Scientist: A tyrosine sits on a strand of our target, a DJ-1/PfpI domain-containing protein, where a 75-residue minibinder is modelled pairing with it.

The target is MRRPLKLSDVRLEDYDAVYLPGGHGPMSDLWLDADAGRILTAQLASGKPLAIVCHAPSALLATRIHGESPFKGYRVTGFTNDEEEAVGLADKAPWLLEDELKDKVGVEFSRGPMWEPYMVEDRNLITGQNPHSADVLAGRLLEVLS

The starting binder is RRRRLRIRARLYDDDDYDYDYDASPSSDVASLVQRARRSFRRAGGSRTRTLRFLVIASASGSVRYFLLEIEEEEE

Modelled complex:
Amino acid sequence: MRRPLKLSDVRLEDYDAVYLPGGHGPMSDLWLDADAGRILTAQLASGKPLAIVCHAPSALLATRIHGESPFKGYRVTGFTNDEEEAVGLADKAPWLLEDELKDKVGVEFSRGPMWEPYMVEDRNLITGQNPHSADVLAGRLLEVLS
Amino acid sequence: RRRRLRIRARLYDDDDYDYDYDASPSSDVASLVQRARRSFRRAGGSRTRTLRFLVIASASGSVRYFLLEIEEEEE
Repeated sequence: MRRPLKLSDVRLEDYDAVYLPGGHGPMSDLWLDADAGRILTAQLASGKPLAIVCHAPSALLATRIHGESPFKGYRVTGFTNDEEEAVGLADKAPWLLEDELKDKVGVEFSRGPMWEPYMVEDRNLITGQNPHSADVLAGRLLEVLS
Repeated sequence: RRRRLRIRARLYDDDDYDYDYDASPSSDVASLVQRARRSFRRAGGSRTRTLRFLVIASASGSVRYFLLEIEEEEE
């Protein structure tokens, strides 16, 4: 049996970047994850790259632990209201990611055309709009780390 | 001469005593690995290069944390 690493032992010096891949789960659990909120806040403050794809910007909602998020005013993209509507989930979700990022976190939300690669970089924060953006975002992340 | 990527993932466990997952790369993580491979090739040289990512993923009904280590070694 392999022994997993303890999350409480995570240190910024142990990794070069923090990466949050996409998926639909973030809107149900990631936005409430206090450890994600803590780690993202620390990573942002460190100046080391933080890269987030698709629905995973939901984690920014978890950075409001002490009121105002340190991500307020950052230029950000993520899965758009138009894309949620296109997949038939806009009426079923309790909230829309684009709206919550703008209204609750206070980001400067930016977006490209639906289903096309689109990423935004603001300081050490790199965000990708949709699954089609993952490759261009990965490419930029590796450029920054080179 | 052949260059080989060594890819390792180690899951972080934060007190879920019934939780025992093997992390599986998503297609997004696969893109990251491929970009790392290209980056290592462009760098050239004989020096081993290692990149470490803390990955935070929502999968299988829970948030998972793992260290993704991508290392280039010469055979």

How should I read each candidate's outcome?

Colleague: Structures and outcomes alike are computed by a model, not measured at the bench. That tyrosine is the target's Tyr19. Swapped residues always belong to the binder, and the partners they touch belong to the target.

Scientist: Take Leu54 to Gln with Tyr65 to Met. Leu54, on the second strand, touches Tyr15, Val18 and Ile39. Tyr65, on the third, touches Leu7, Asp35 and Ile39 and hydrogen-bonds to Asp33 and Ala36.

Colleague: Predicted affinity is about unchanged, so we keep the start. Gln54 loses Ile39 but retains the backbone bonds to Ala17 and Tyr19, while Met65 packs without hydrogen bonds. Both probably supply enough bulk.

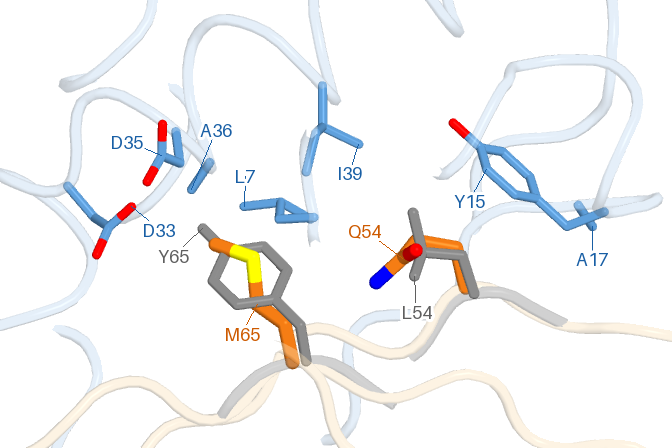
Leu54 to Gln and Tyr65 to Met near Leu7, Tyr15 and Ile39, with old side chains gray, new ones orange and target residues blue. Throughout, dashed lines are the polar contacts of just the one model drawn; some don't hold up in repeat predictions, and the text doesn't count them.

Scientist: What about Phe53 to His with Ser62 to Ala? Phe53, on the second strand, lies against Ala17, Leu141 and Leu145; Ser62, in a loop, grazes Asp29.

Colleague: Predicted affinity falls sharply, and no reliable arrangement emerges. Histidine is probably too polar for that greasy patch, though the swaps aren't separated.

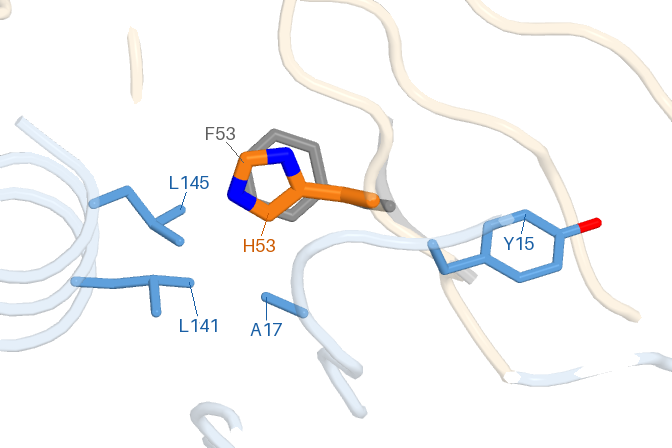
Phe53 to His near Ala17, Leu141 and Leu145.

Scientist: Next come two loop swaps, Asp13 to Tyr and Val29 to Asp. Asp13 bonds backbone to backbone with Leu5, and Val29 touches Pro21.

Colleague: They are predicted to weaken binding. Tyr13 adds contacts with Pro4 and Leu7, but the binder shifts and its residues 28 and 29 leave Pro21. A charge may suit that nonpolar ring poorly.

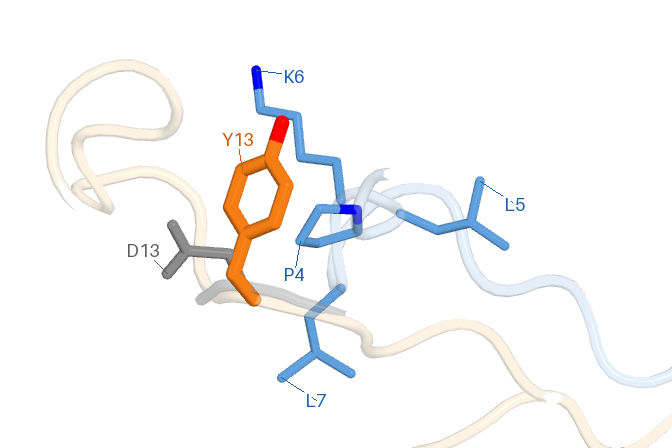
Asp13 to Tyr near Pro4, Leu5 and Leu7.

Scientist: And Asp28 to His with Arg35 to Ala? Asp28, in a loop, touches Pro21 and Ala134 and bonds to Tyr19 and Gly22. Arg35, on the helix, salt-bridges Asp135 and touches Ala138, Gly139 and Leu142.

Colleague: Predicted affinity rises, making this the best design so far. His28 keeps those bonds and adds packing on Tyr19 and Gly22. Ala35 gives up the bridge, but the binder's Ser31 now bonds to Asp135 and its Ala36 reaches Leu142. The helix may settle closer, though either swap could be responsible.

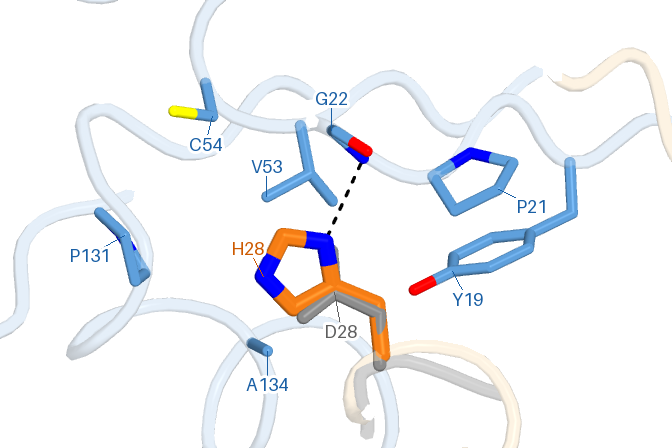
Asp28 to His near Tyr19, Pro21, Gly22 and Ala134.

Scientist: From that design, consider Leu32 to Thr with Phe53 to Arg. Leu32, on the helix, touches Tyr19 and Ala138; Phe53 covers Ala17, Leu141 and Leu145.

Colleague: The calculation strongly disfavors this and cannot place the binder confidently. Both swaps put polar groups against largely hydrophobic surface, a likely cost.

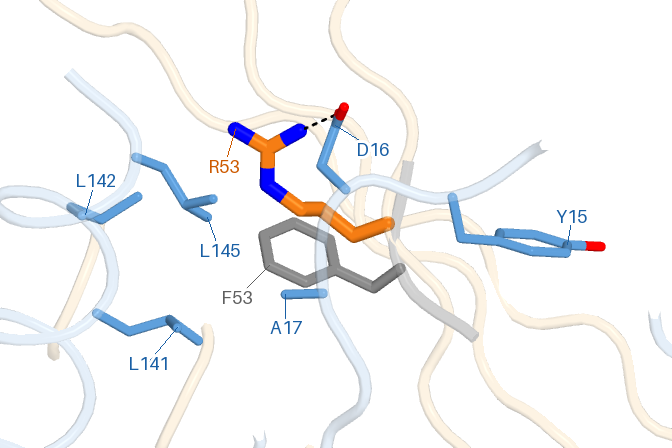
Phe53 to Arg near Ala17, Leu141 and Leu145.

Scientist: How about Tyr12 to Lys with Arg52 to Met? Tyr12, in a loop, touches Leu5, Leu7 and Val10. Arg52, on the second strand, touches Tyr15 and bonds through its backbone to Asp16.

Colleague: Predicted affinity is much lower, again without a trustworthy structure. Lysine may cover those nonpolar residues badly, and losing arginine near an aspartate could also matter.

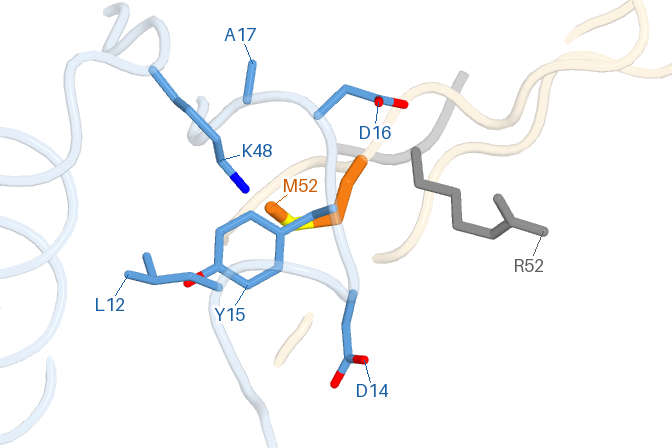
Arg52 to Met, laid onto the earlier design's pose, near Tyr15 and Asp16.

Scientist: Suppose Tyr12 to Gln comes with Leu54 to Ala, changing the residues on Leu5, Leu7 and Val10 and on Tyr15, Val18 and Ile39?

Colleague: That is predicted to bind far worse. Gln12 touches only Leu5, and Ala54 packs only against Tyr15. Its backbone bonds survive, so strand pairing alone seems insufficient.

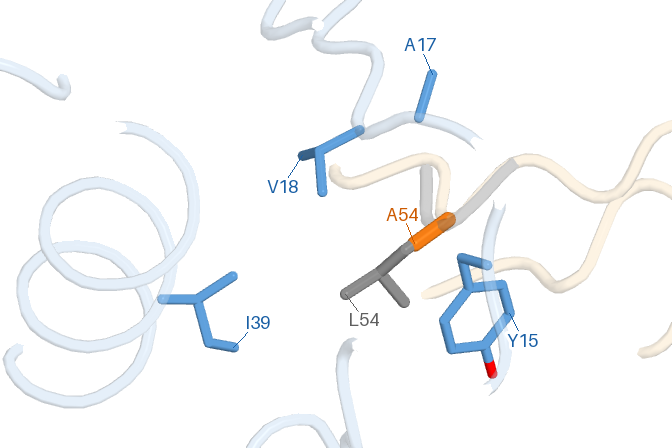
Leu54 to Ala near Tyr15, Val18 and Ile39.

Scientist: On the helix, try Ser31 to Phe with Leu32 to Gln. Ser31 touches Ala134 and bonds to Asp135; Leu32 rests on Tyr19 and Ala138.

Colleague: Predicted affinity drops steeply. The binder moves, Phe31 finds no lasting partner, and Gln32 bonds to His24 instead. The helix appears to lose its seat.

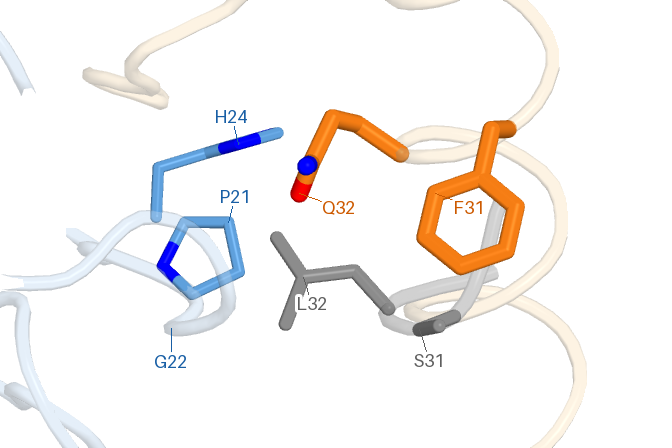
Leu32 to Gln and Ser31 to Phe near Pro21, Gly22 and His24, with the old binder laid onto the new pose.

Scientist: What of Val29 to Ala and Leu32 to Ala, at the contacts with Pro21 and with Tyr19 and Ala138?

Colleague: Predicted affinity is lower. The binder slides, Ala29 loses contact, and Ala32 lands on Pro21. Methyl groups are probably too short to hold the original position.

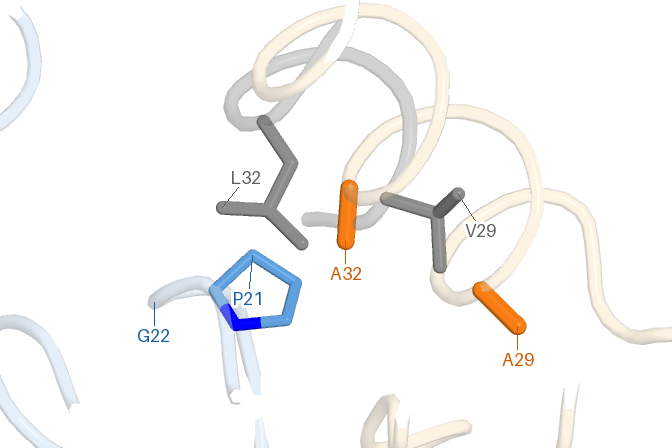
Leu32 to Ala and Val29 to Ala near Pro21 and Gly22, with the old binder laid onto the new pose.

Scientist: Then Asp13 to Glu with Leu54 to Gly? Asp13 now touches Lys6 and bonds to Leu5 and Leu7; Leu54 lies on Tyr15, Val18 and Ile39.

Colleague: They are predicted to weaken binding greatly. Glu13 disengages, and Gly54 keeps only its backbone bonds. As with alanine, an unfilled space at 54 is a plausible cause.

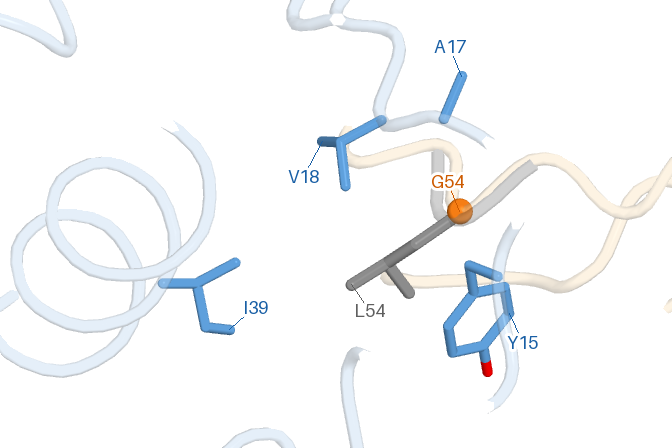
Leu54 to Gly near Tyr15, Val18 and Ile39.

Scientist: Consider Ala35 to His with Arg52 to Ile. Ala35 touches Ala138 and Leu142; Arg52 meets Tyr15 and Asp16.

Colleague: This candidate is predicted to bind worse. Ile52 keeps the old contacts and His35 bonds to Asp135, while the binder's Ser31 stops packing on Ala134 and Asp135. Bulk at 35 might displace the helix, but the contacts don't settle it.

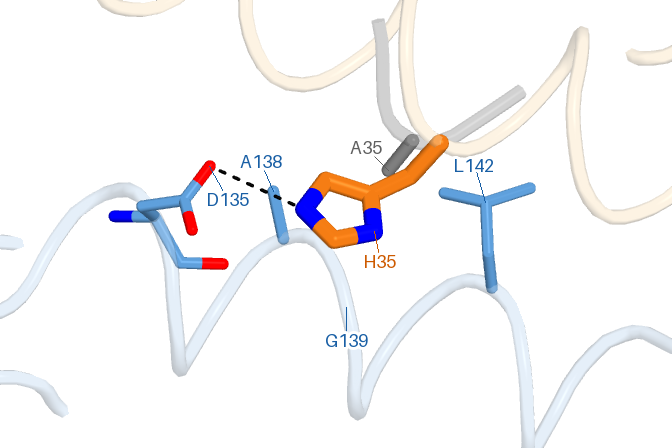
Ala35 to His near Asp135, Ala138 and Leu142.

Scientist: And Phe53 to Gly with Tyr65 to Phe? Phe53 covers Ala17, Leu141 and Leu145; Tyr65 touches Leu7 and Ile39 and bonds to Asp33 and Ala36.

Colleague: Predicted affinity plunges, leaving the placement uncertain. Since Met65 was tolerated without those bonds, losing the ring at 53 is the likelier cause.

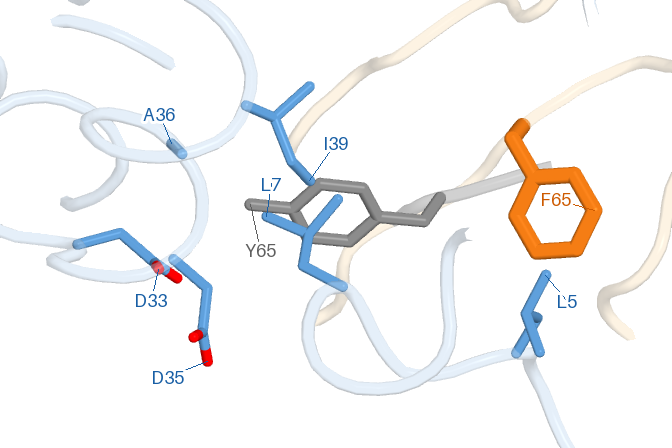
Tyr65 to Phe near Leu7, Asp33, Ala36 and Ile39.

Scientist: What about Leu11 to Phe with Tyr12 to Leu? Leu11, on the first strand, just brushes Leu5; Tyr12 touches Leu5, Leu7 and Val10.

Colleague: The calculation shows no clear preference, so the best design so far stands. Phe11 stays peripheral, and Leu12 keeps all three partners, suggesting hydrophobic bulk suffices there.

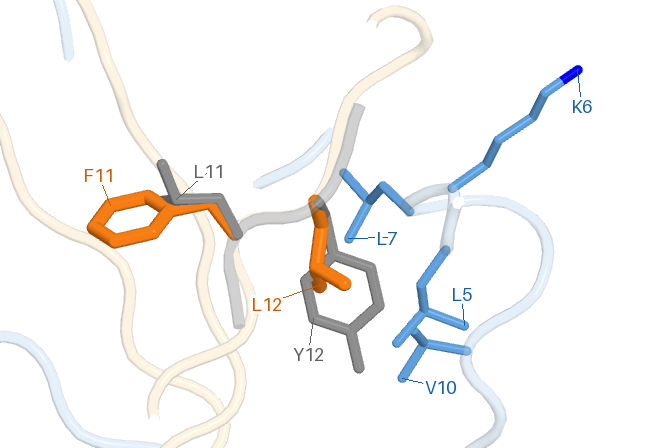
Tyr12 to Leu and Leu11 to Phe near Leu5, Leu7 and Val10.

Scientist: Take Ser31 to Ile with Arg52 to Met. Ser31 meets Ala134 and Asp135, and Arg52 meets Tyr15 and Asp16.

Colleague: Those are heavily disfavored by the calculation. The binder shifts, Ile31 makes no stable contact, and Met52 retains Tyr15 but loses Asp16. Isoleucine's side chain cannot hydrogen-bond to Asp135, which may contribute.

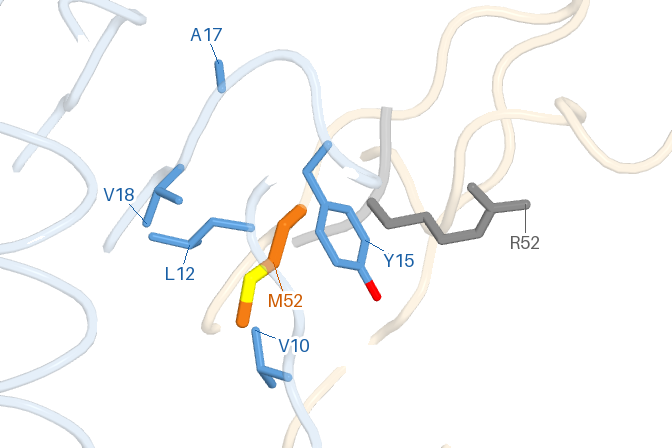
Arg52 to Met near Tyr15 and Ala17, with the old binder laid onto the new pose.

Scientist: How does Ser31 to Glu fare with Leu54 to Phe? Ser31 bonds to Asp135; Leu54 touches Tyr15, Val18 and Ile39.

Colleague: Predicted affinity holds roughly level, so neither is kept. Glu31 packs on Ala134 and Asp135 without the bond, which is apparently dispensable here. Phe54 trades Val18 for Leu7 and Val10, suggesting room for a ring.

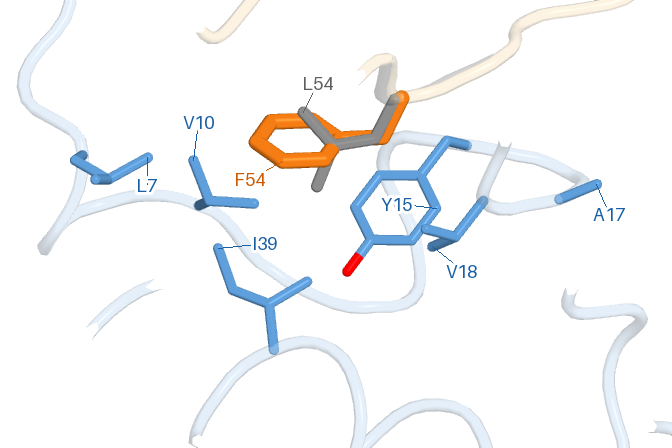
Leu54 to Phe near Leu7, Val10, Tyr15 and Ile39.

Scientist: And Leu32 to Val with Tyr65 to Arg? Leu32 touches Tyr19 and Ala138; Tyr65 spans Leu7, Asp33, Asp35, Ala36 and Ile39.

Colleague: Predicted affinity is far lower. Val32 loses Ala138. Arg65 salt-bridges Asp33 but otherwise keeps only Leu7, so the charge pair seemingly cannot repay the lost packing.

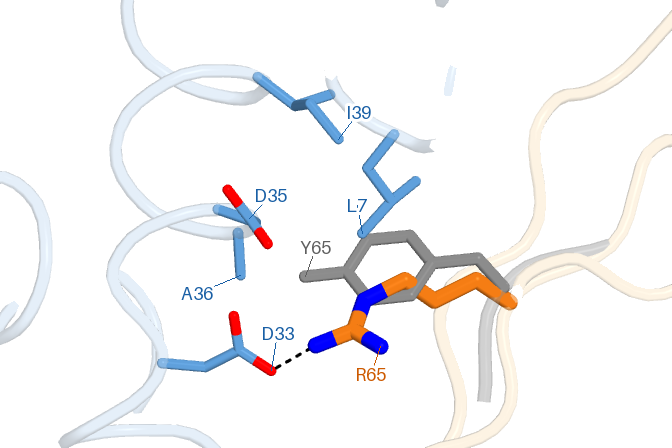
Tyr65 to Arg near Leu7, Asp33 and Ile39.

Scientist: What happens with Ser31 to Ile and Leu32 to Trp, at the contacts with Ala134 and Asp135 and with Tyr19 and Ala138?

Colleague: The pair is predicted to bind much worse. Trp32 keeps both partners, but Ile31 only skims Pro131 and Ala134, and the binder's His28 loses its bond to Tyr19. Crowding is a possible reason.

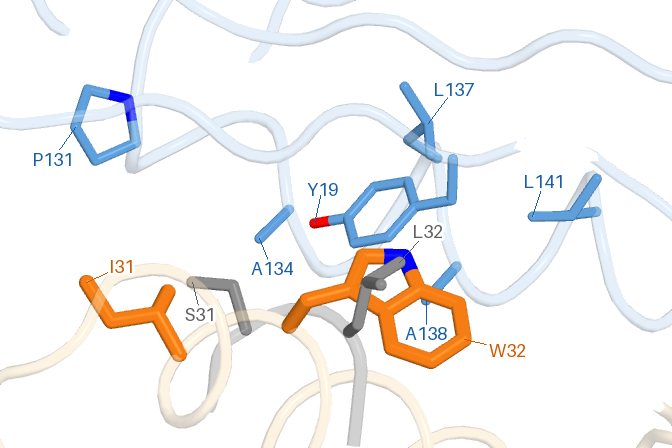
Leu32 to Trp and Ser31 to Ile near Tyr19, Pro131, Ala134 and Ala138.

Scientist: Consider Gln34 to Arg with Ala57 to Asp. Gln34, on the helix, has no consistent partner; Ala57, on the second strand, touches Pro21.

Colleague: They are predicted to strengthen binding, and both are kept. Arg34 salt-bridges Asp135, Asp57 stays on Pro21, and the binder's Ser58 reaches Leu30, although its His28 loses the bonds to Tyr19 and Gly22. The bridge may explain the gain, but neither swap appears alone.

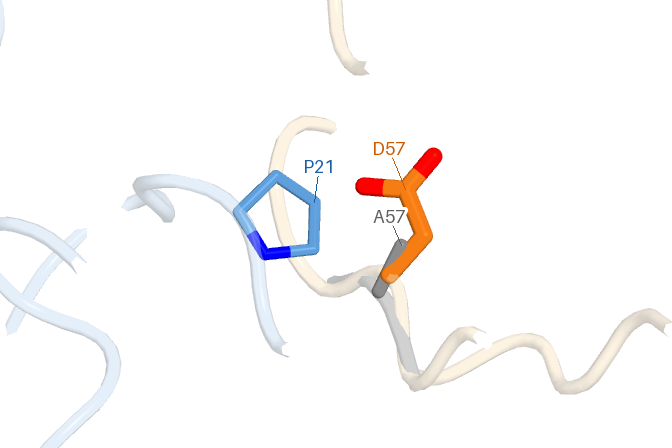
Ala57 to Asp beside Pro21.

Scientist: Which design comes out best overall?

Colleague: That one, with a confidently predicted interface. It carries Asp28 to His, Gln34 to Arg, Arg35 to Ala and Ala57 to Asp.

Its sequence is RRRRLRIRARLYDDDDYDYDYDASPSSHVASLVRAARRSFRRAGGSRTRTLRFLVIDSASGSVRYFLLEIEEEEE

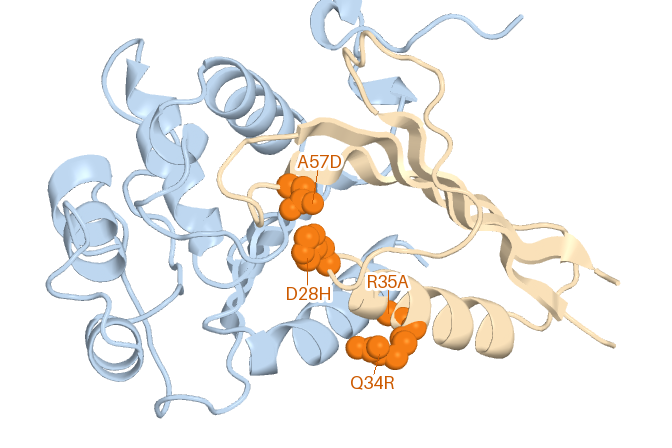
The final complex, with the target pale blue, the binder pale orange and side chains changed from the start as orange spheres.

Scientist: So what does this target want?

Colleague: The predictions favor a binder strand paired along the target's Asp16 to Tyr19, backed by hydrophobic packing. On the binder, that means phenylalanine at 53 against Leu141 and Leu145, leucine at 32 against Tyr19, and tyrosine or leucine at 12. Position 54 accepts leucine, phenylalanine or glutamine, and 65 tyrosine or methionine. The favored helix has alanine at 35 and arginine at 34 facing Asp135.

Because the swaps come in pairs, individual effects remain inferences. Still, the predictions argue against tiny residues at 53 or 54, polar ones at 12, 32 or 53, bulky hydrophobic ones at 31, and replacing Val29 or Arg52.